# Side-chain swaps in a minibinder against MbtL

The target was the acyl carrier protein MbtL from Mycobacteriales.

Target sequence: MSTEVAEKLEKILRGELAVSANEITRDKLLIDDLGLDSVGFALGLVLIEEQFGVTLTEDQLLVCDSFGDLVDIVSAGQATASSEATSALAE

Starting binder: PPDVAADVAEIARLLREVARDLDAGGSPRHDGFGLLRVLLVVARQSRGLRRQLVRELLAEYRRRGRRSDADNVRWAIREIMRFVEENIEPLQ

All structures, and every judgment of whether a swap strengthened, weakened or preserved binding, were computed rather than measured.

## 1. R47H

Binder R47, in helix 3, formed a salt bridge with target E50. The R47H variant was expected to bind about as avidly as its parent, the starting design. H47 found no lasting partner, and binder R51 also lost its bridge to E50, suggesting that neither bridge was essential. The swap was not kept.

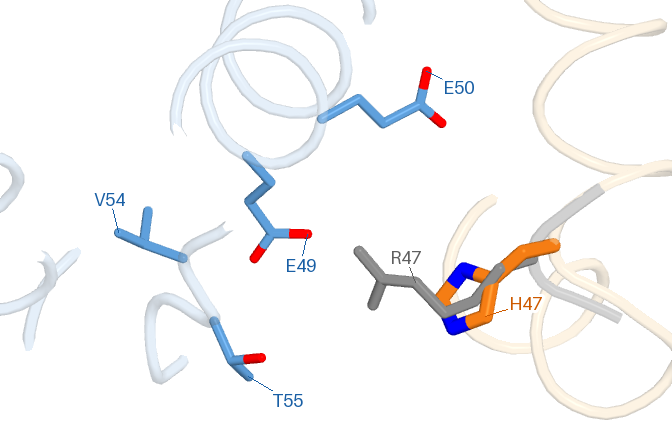
R47H beside target E49 and E50, with the old side chain gray, the new one orange and target residues blue. In every panel, a dashed line is a polar contact in that particular model; a bond that most other predictions lack is treated as absent in the text.

## 2. R50M+R67Q

Binder R50 lay against target V46 and bridged to E49 and E50, while loop residue R67 had no stable contact. According to the prediction, R50M+R67Q made the binder no better or worse at holding the target, and the parent stayed. M50 rested against V46 and E50, so nonpolar contact may have compensated for the lost charge pairs. Q67 remained unengaged.

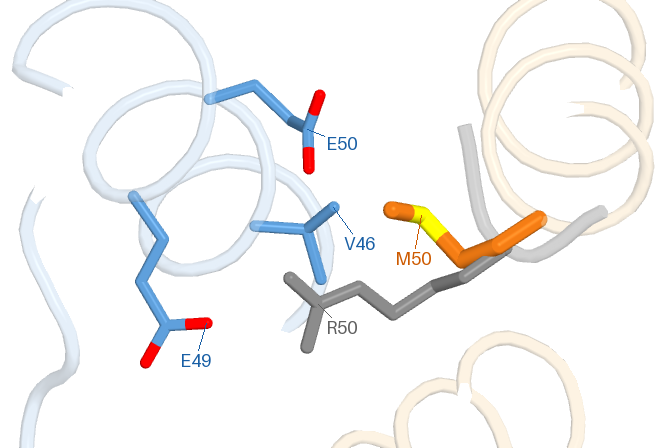
R50M with target V46, E49 and E50.

## 3. L35Y+R47V

Binder L35, in helix 2, touched target V39, and R47 paired with target E50. After L35Y+R47V, the predicted affinity was lower, and both swaps were dropped. Y35 spread across target S38, V39 and A42, while V47 had no partner. Binder P28 and R29 lost hydrogen bonds to target S38 and L62, though R29 gained one to C64. The bulky ring may have displaced the start of helix 2, but it was not tested alone.

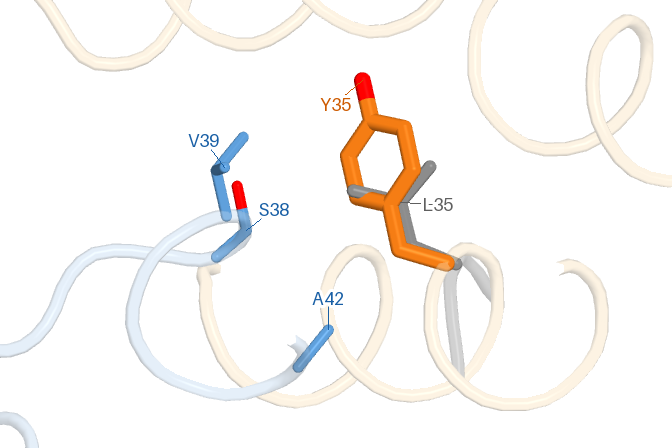
L35Y with target S38, V39 and A42.

## 4. L39I+R50K

Binder L39 contacted target A42 and V46, and R50 reached target V46, E49 and E50. The L39I+R50K variant was modelled as binding about as avidly as the parent and was set aside. I39 kept only V46, and K50 kept V46 and the E50 bridge. These conservative swaps apparently preserved enough of the original chemistry.

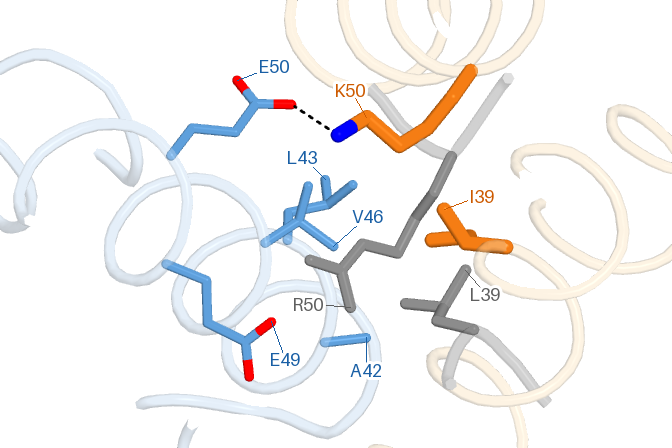
L39I+R50K with target A42, V46, E49 and E50.

## 5. L36F+R62W

Binder L36 nestled against target L45 and L61, and R62 bridged to target E16. According to the prediction, L36F+R62W made the binder far worse at holding the target, so it was discarded. No reliable bound arrangement emerged. Phenylalanine may have crowded a leucine-sized site, although the tryptophan could also have been responsible.

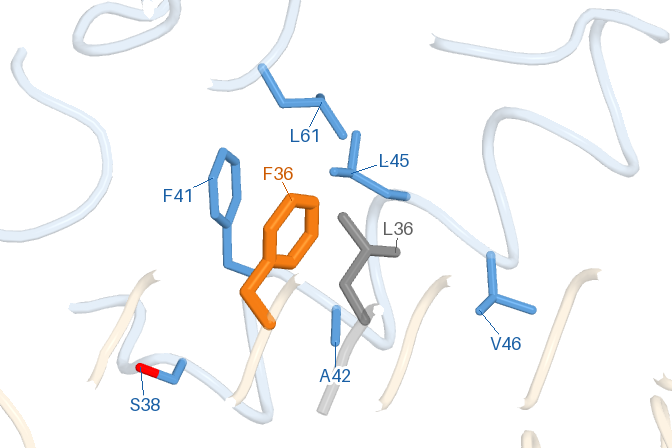
L36F with target F41, L45 and L61.

## 6. L39M

Binder L39 sat against target A42 and V46. After L39M, the computed affinity was about the same, and leucine stayed. M39 touched target L43 and V46, and binder Y61 also picked up L43. This hydrophobic patch seemed to accept several side chains of similar size.

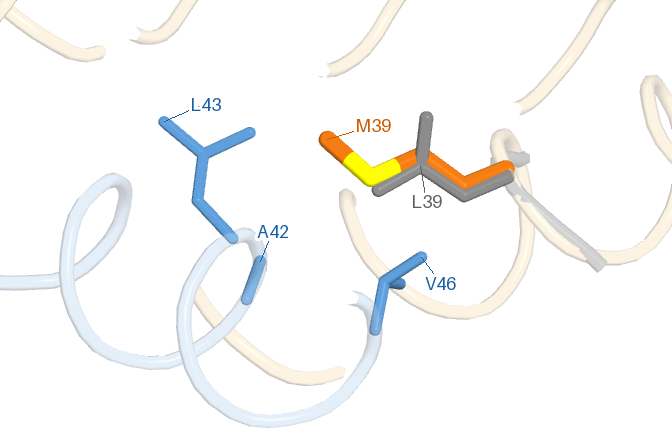
L39M with target A42, L43 and V46.

## 7. G32Q+R62K

Binder G32 only grazed target S38, F41 and A42, while R62 paired with target E16. The G32Q+R62K variant was expected to bind about as avidly as the parent, which was retained. Q32 leaned on S38 and F41, and K62 kept the salt bridge. Losses nearby may have offset the gain: binder P28 and R29 left target I31, and binder F33 left F41.

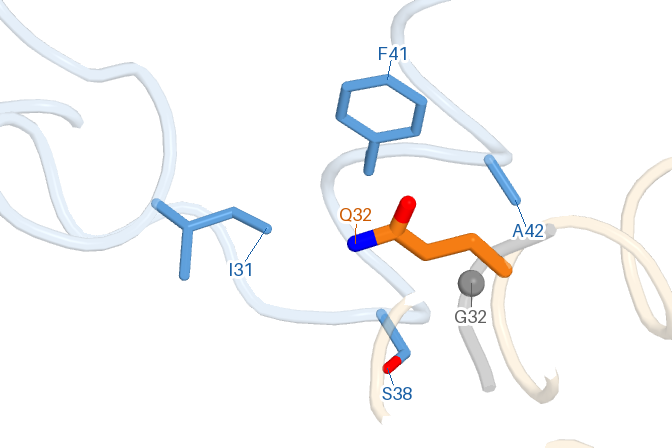
G32Q with target I31, S38, F41 and A42.

## 8. R67E+A76E

Binder R67 had no regular partner, and A76, in helix 4, just brushed target V39. By the prediction, R67E+A76E left the binder much worse at holding the target, and it was rejected. The variant could not be placed with confidence. Added negative charge plausibly suited neither nonpolar V39 nor the target's nearby D37, but the swaps were not separated.

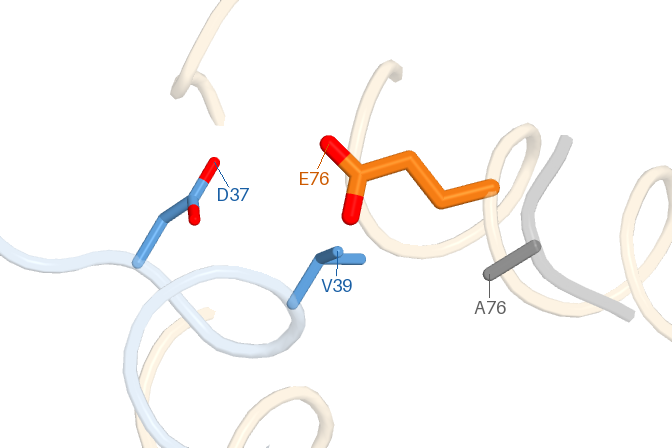
A76E near target D37 and V39, with the variant laid onto the parent's pose.

## 9. F33V+L35H

Binder F33 covered target F41, L61 and L62, and L35 met target V39. After F33V+L35H, the predicted affinity was far lower, and neither swap was kept. There was no trustworthy complex to inspect. Valine may have been too short for its hydrophobic patch, histidine too polar beside V39, or both.

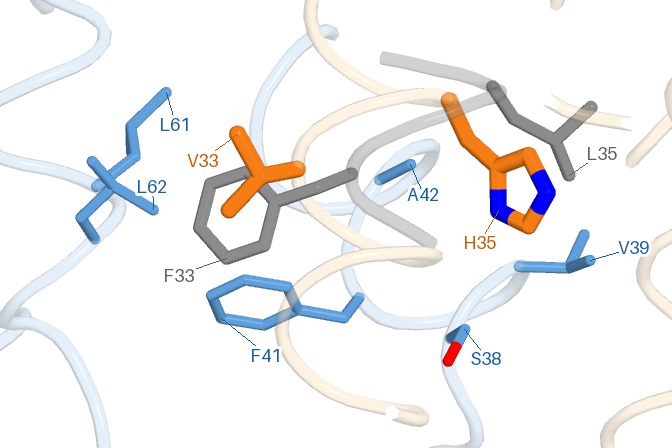
F33V+L35H with target V39, F41, L61 and L62.

## 10. F33L+R51T

Binder F33 lay on target F41, L61 and L62, and R51 bridged to target E50. With F33L+R51T, the binder was predicted to bind about as avidly as the parent, which stayed. L33 retained F41 and L62, and T51 hydrogen-bonded to E50. Position 33 apparently did not need an aromatic ring.

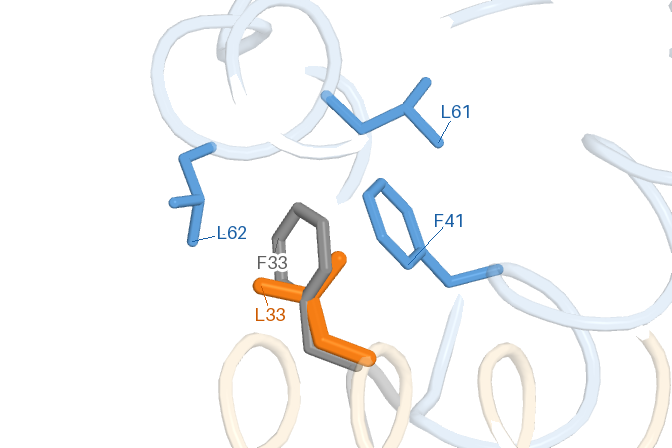
F33L with target F41, L61 and L62.

## 11. L40R+R50Q

Binder L40, in helix 2, had no persistent contact, while R50 engaged target V46, E49 and E50. According to the prediction, L40R+R50Q made the binder better at holding the target, and this variant became the parent. R40 took over the E49 bridge and hydrogen-bonded to the backbone of target loop residue L56. Q50 kept V46. The long, charged arginine plausibly gave helix 2 a new anchor, though its share of the gain was not isolated.

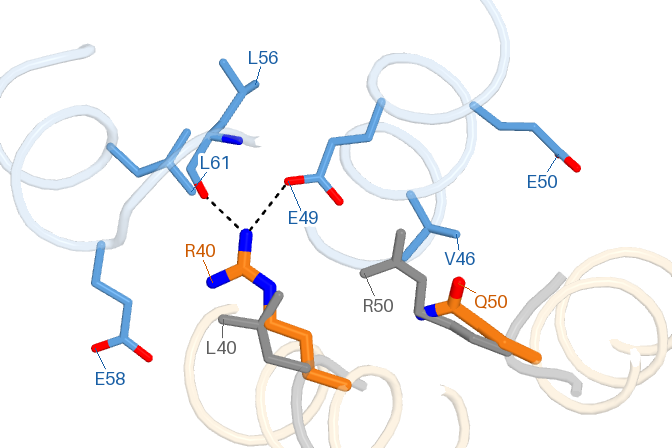
L40R+R50Q with target V46, E49, E50 and L56.

## 12. R37Q+L58M

In the new parent, binder R37 bridged to target E58, and L58 touched target L43 and L47. After R37Q+L58M, the modelled affinity was essentially unchanged, and the swaps were not adopted. Q37 let go of the target, while M58 reached target E16, L17 and L43. Either the bridge contributed little or new packing made up for it.

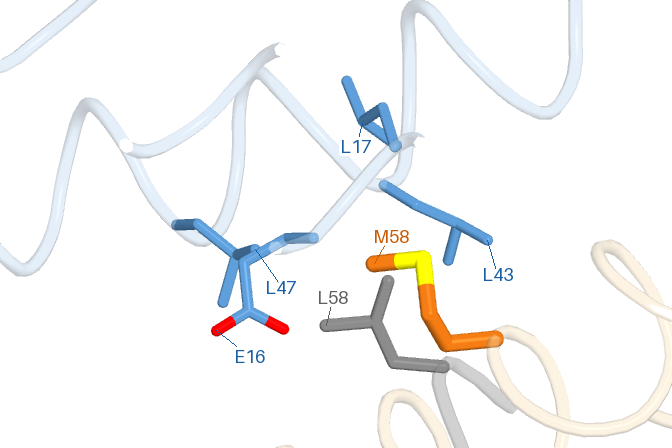
L58M with target E16, L17, L43 and L47.

## 13. Q50V+R62T

Binder Q50 rested on target V46, and R62 paired with target E16. The Q50V+R62T variant was expected to bind about as avidly as the parent and was not carried forward. Both shorter side chains only skimmed the target, suggesting that these positions bore little of the load.

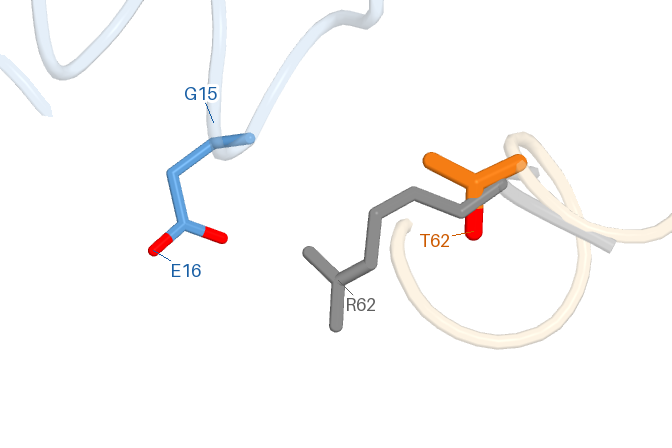
R62T with target G15 and E16.

## 14. R37V+R62Q

Binder R37 and R62 bridged to target E58 and E16, respectively. According to the prediction, R37V+R62Q made the binder no better or worse at holding the target, so the parent stood. V37 lost contact, and Q62 hydrogen-bonded to the E16 backbone. Both bridges seemed dispensable, perhaps because water competes well for such charges.

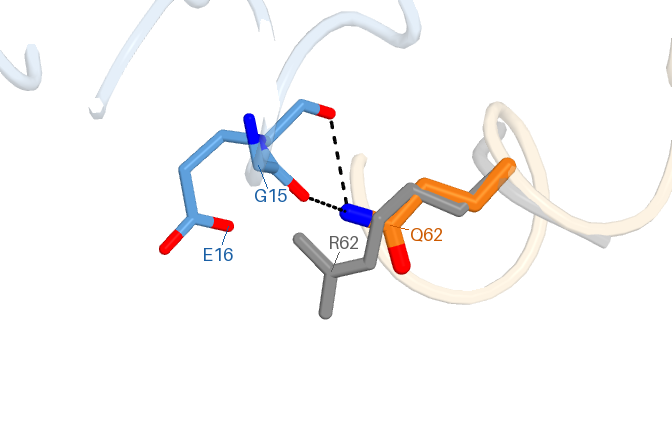
R62Q with target G15 and E16.

## 15. P28I

Binder P28, early in helix 2, touched target I31 and D37, and its backbone hydrogen-bonded to target S38. After P28I, the predicted affinity was higher, and the swap joined the parent. I28 had the same partners, so the contacts did not explain the gain. A snugger nonpolar fit or a less constrained backbone may have helped.

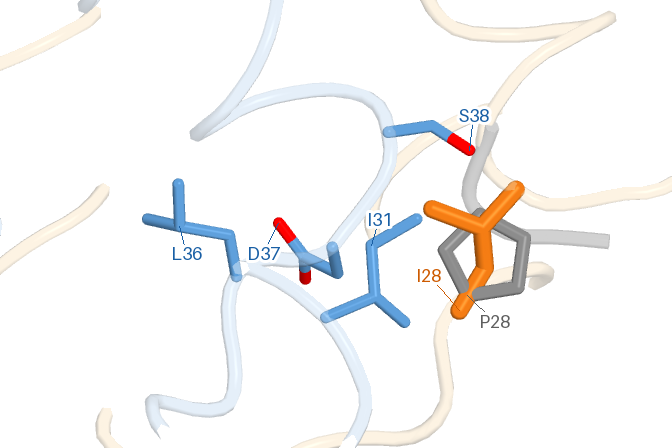
P28I with target I31, D37 and S38.

## 16. A12R+F33I

Binder A12, in helix 1, had no stable target contact, while F33 met target F41, E58, L61 and L62. The A12R+F33I variant was expected to bind more avidly than the parent and replaced it. I33 gave up F41 but kept the rest. Binder R29 settled against F41 and L62, shifting its hydrogen bond from the L61 backbone to that of L62. The smaller isoleucine may have made room for R29, although an indirect effect of R12, which stayed unengaged, could not be excluded.

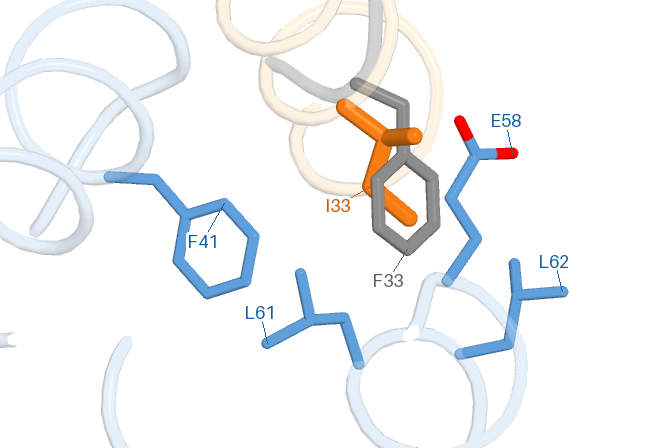
F33I with target F41, E58, L61 and L62.

## 17. L35Y+L58F

Binder L35 contacted target S38 and V39, and L58 contacted target L43 and L47. According to the prediction, L35Y+L58F made the binder far worse at holding the target, and it was dropped. Y35 kept only V39, and F58 traded L47 for target L17. These modest changes did not account for so large a loss. Both variants containing Y35 fared worse, hinting that the ring fitted poorly, but F58 may have contributed.

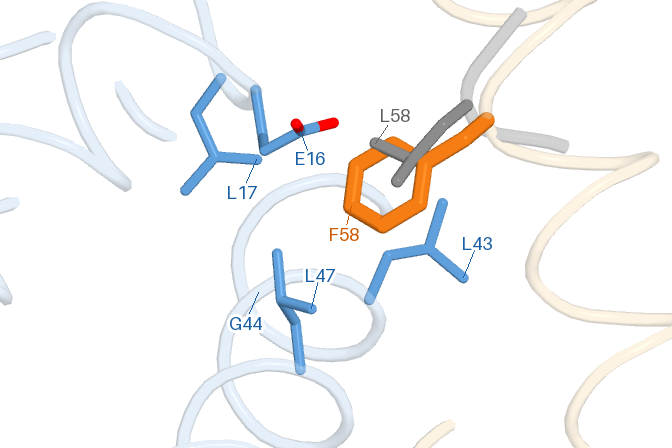
L58F with target L17, L43 and L47.

## The resulting design

The best design was variant 16, carrying A12R+P28I+F33I+L40R+R50Q. It was predicted to bind far better than the starting design, with a confidently modelled interface.

Final binder: PPDVAADVAEIRRLLREVARDLDAGGSIRHDGIGLLRVLRVVARQSRGLQRQLVRELLAEYRRRGRRSDADNVRWAIREIMRFVEENIEPLQ

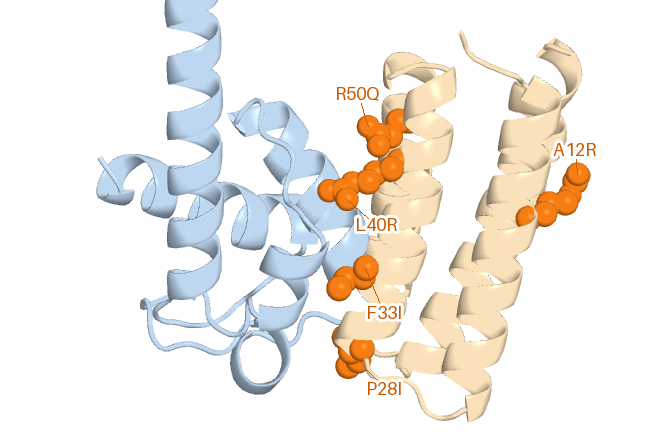
The whole final complex, with the target pale blue, the binder pale orange and side chains that differ from the start as orange spheres.

## What MbtL wants from a binder

The predictions favored a core of medium-sized aliphatic side chains. On binder helix 2, I28 met target I31, I33 met L61 and L62, L35 met V39, L36 met L45, and L39 met A42 and V46. On helix 3, binder V54, L57 and L58 gathered around target L43. Only P28I was shown to help on its own.

Around that core, the favored design used polar anchors. Binder R40 reached target E49 and the L56 backbone, and binder R29 reached target D65 and the L62 backbone. Binder Y61 and N72 hydrogen-bonded to target D37, and binder D69 to target S38, though these three and R29 were never varied. Salt bridges from binder positions 37, 47, 50, 51 and 62 appeared replaceable.

The predictions disfavored variants that put rings at binder positions 35, 36, 58 or 62, shortened position 33 to valine, or added glutamates at 67 and 76. Each of those warnings came from paired swaps, so it applied most firmly to the combination tested.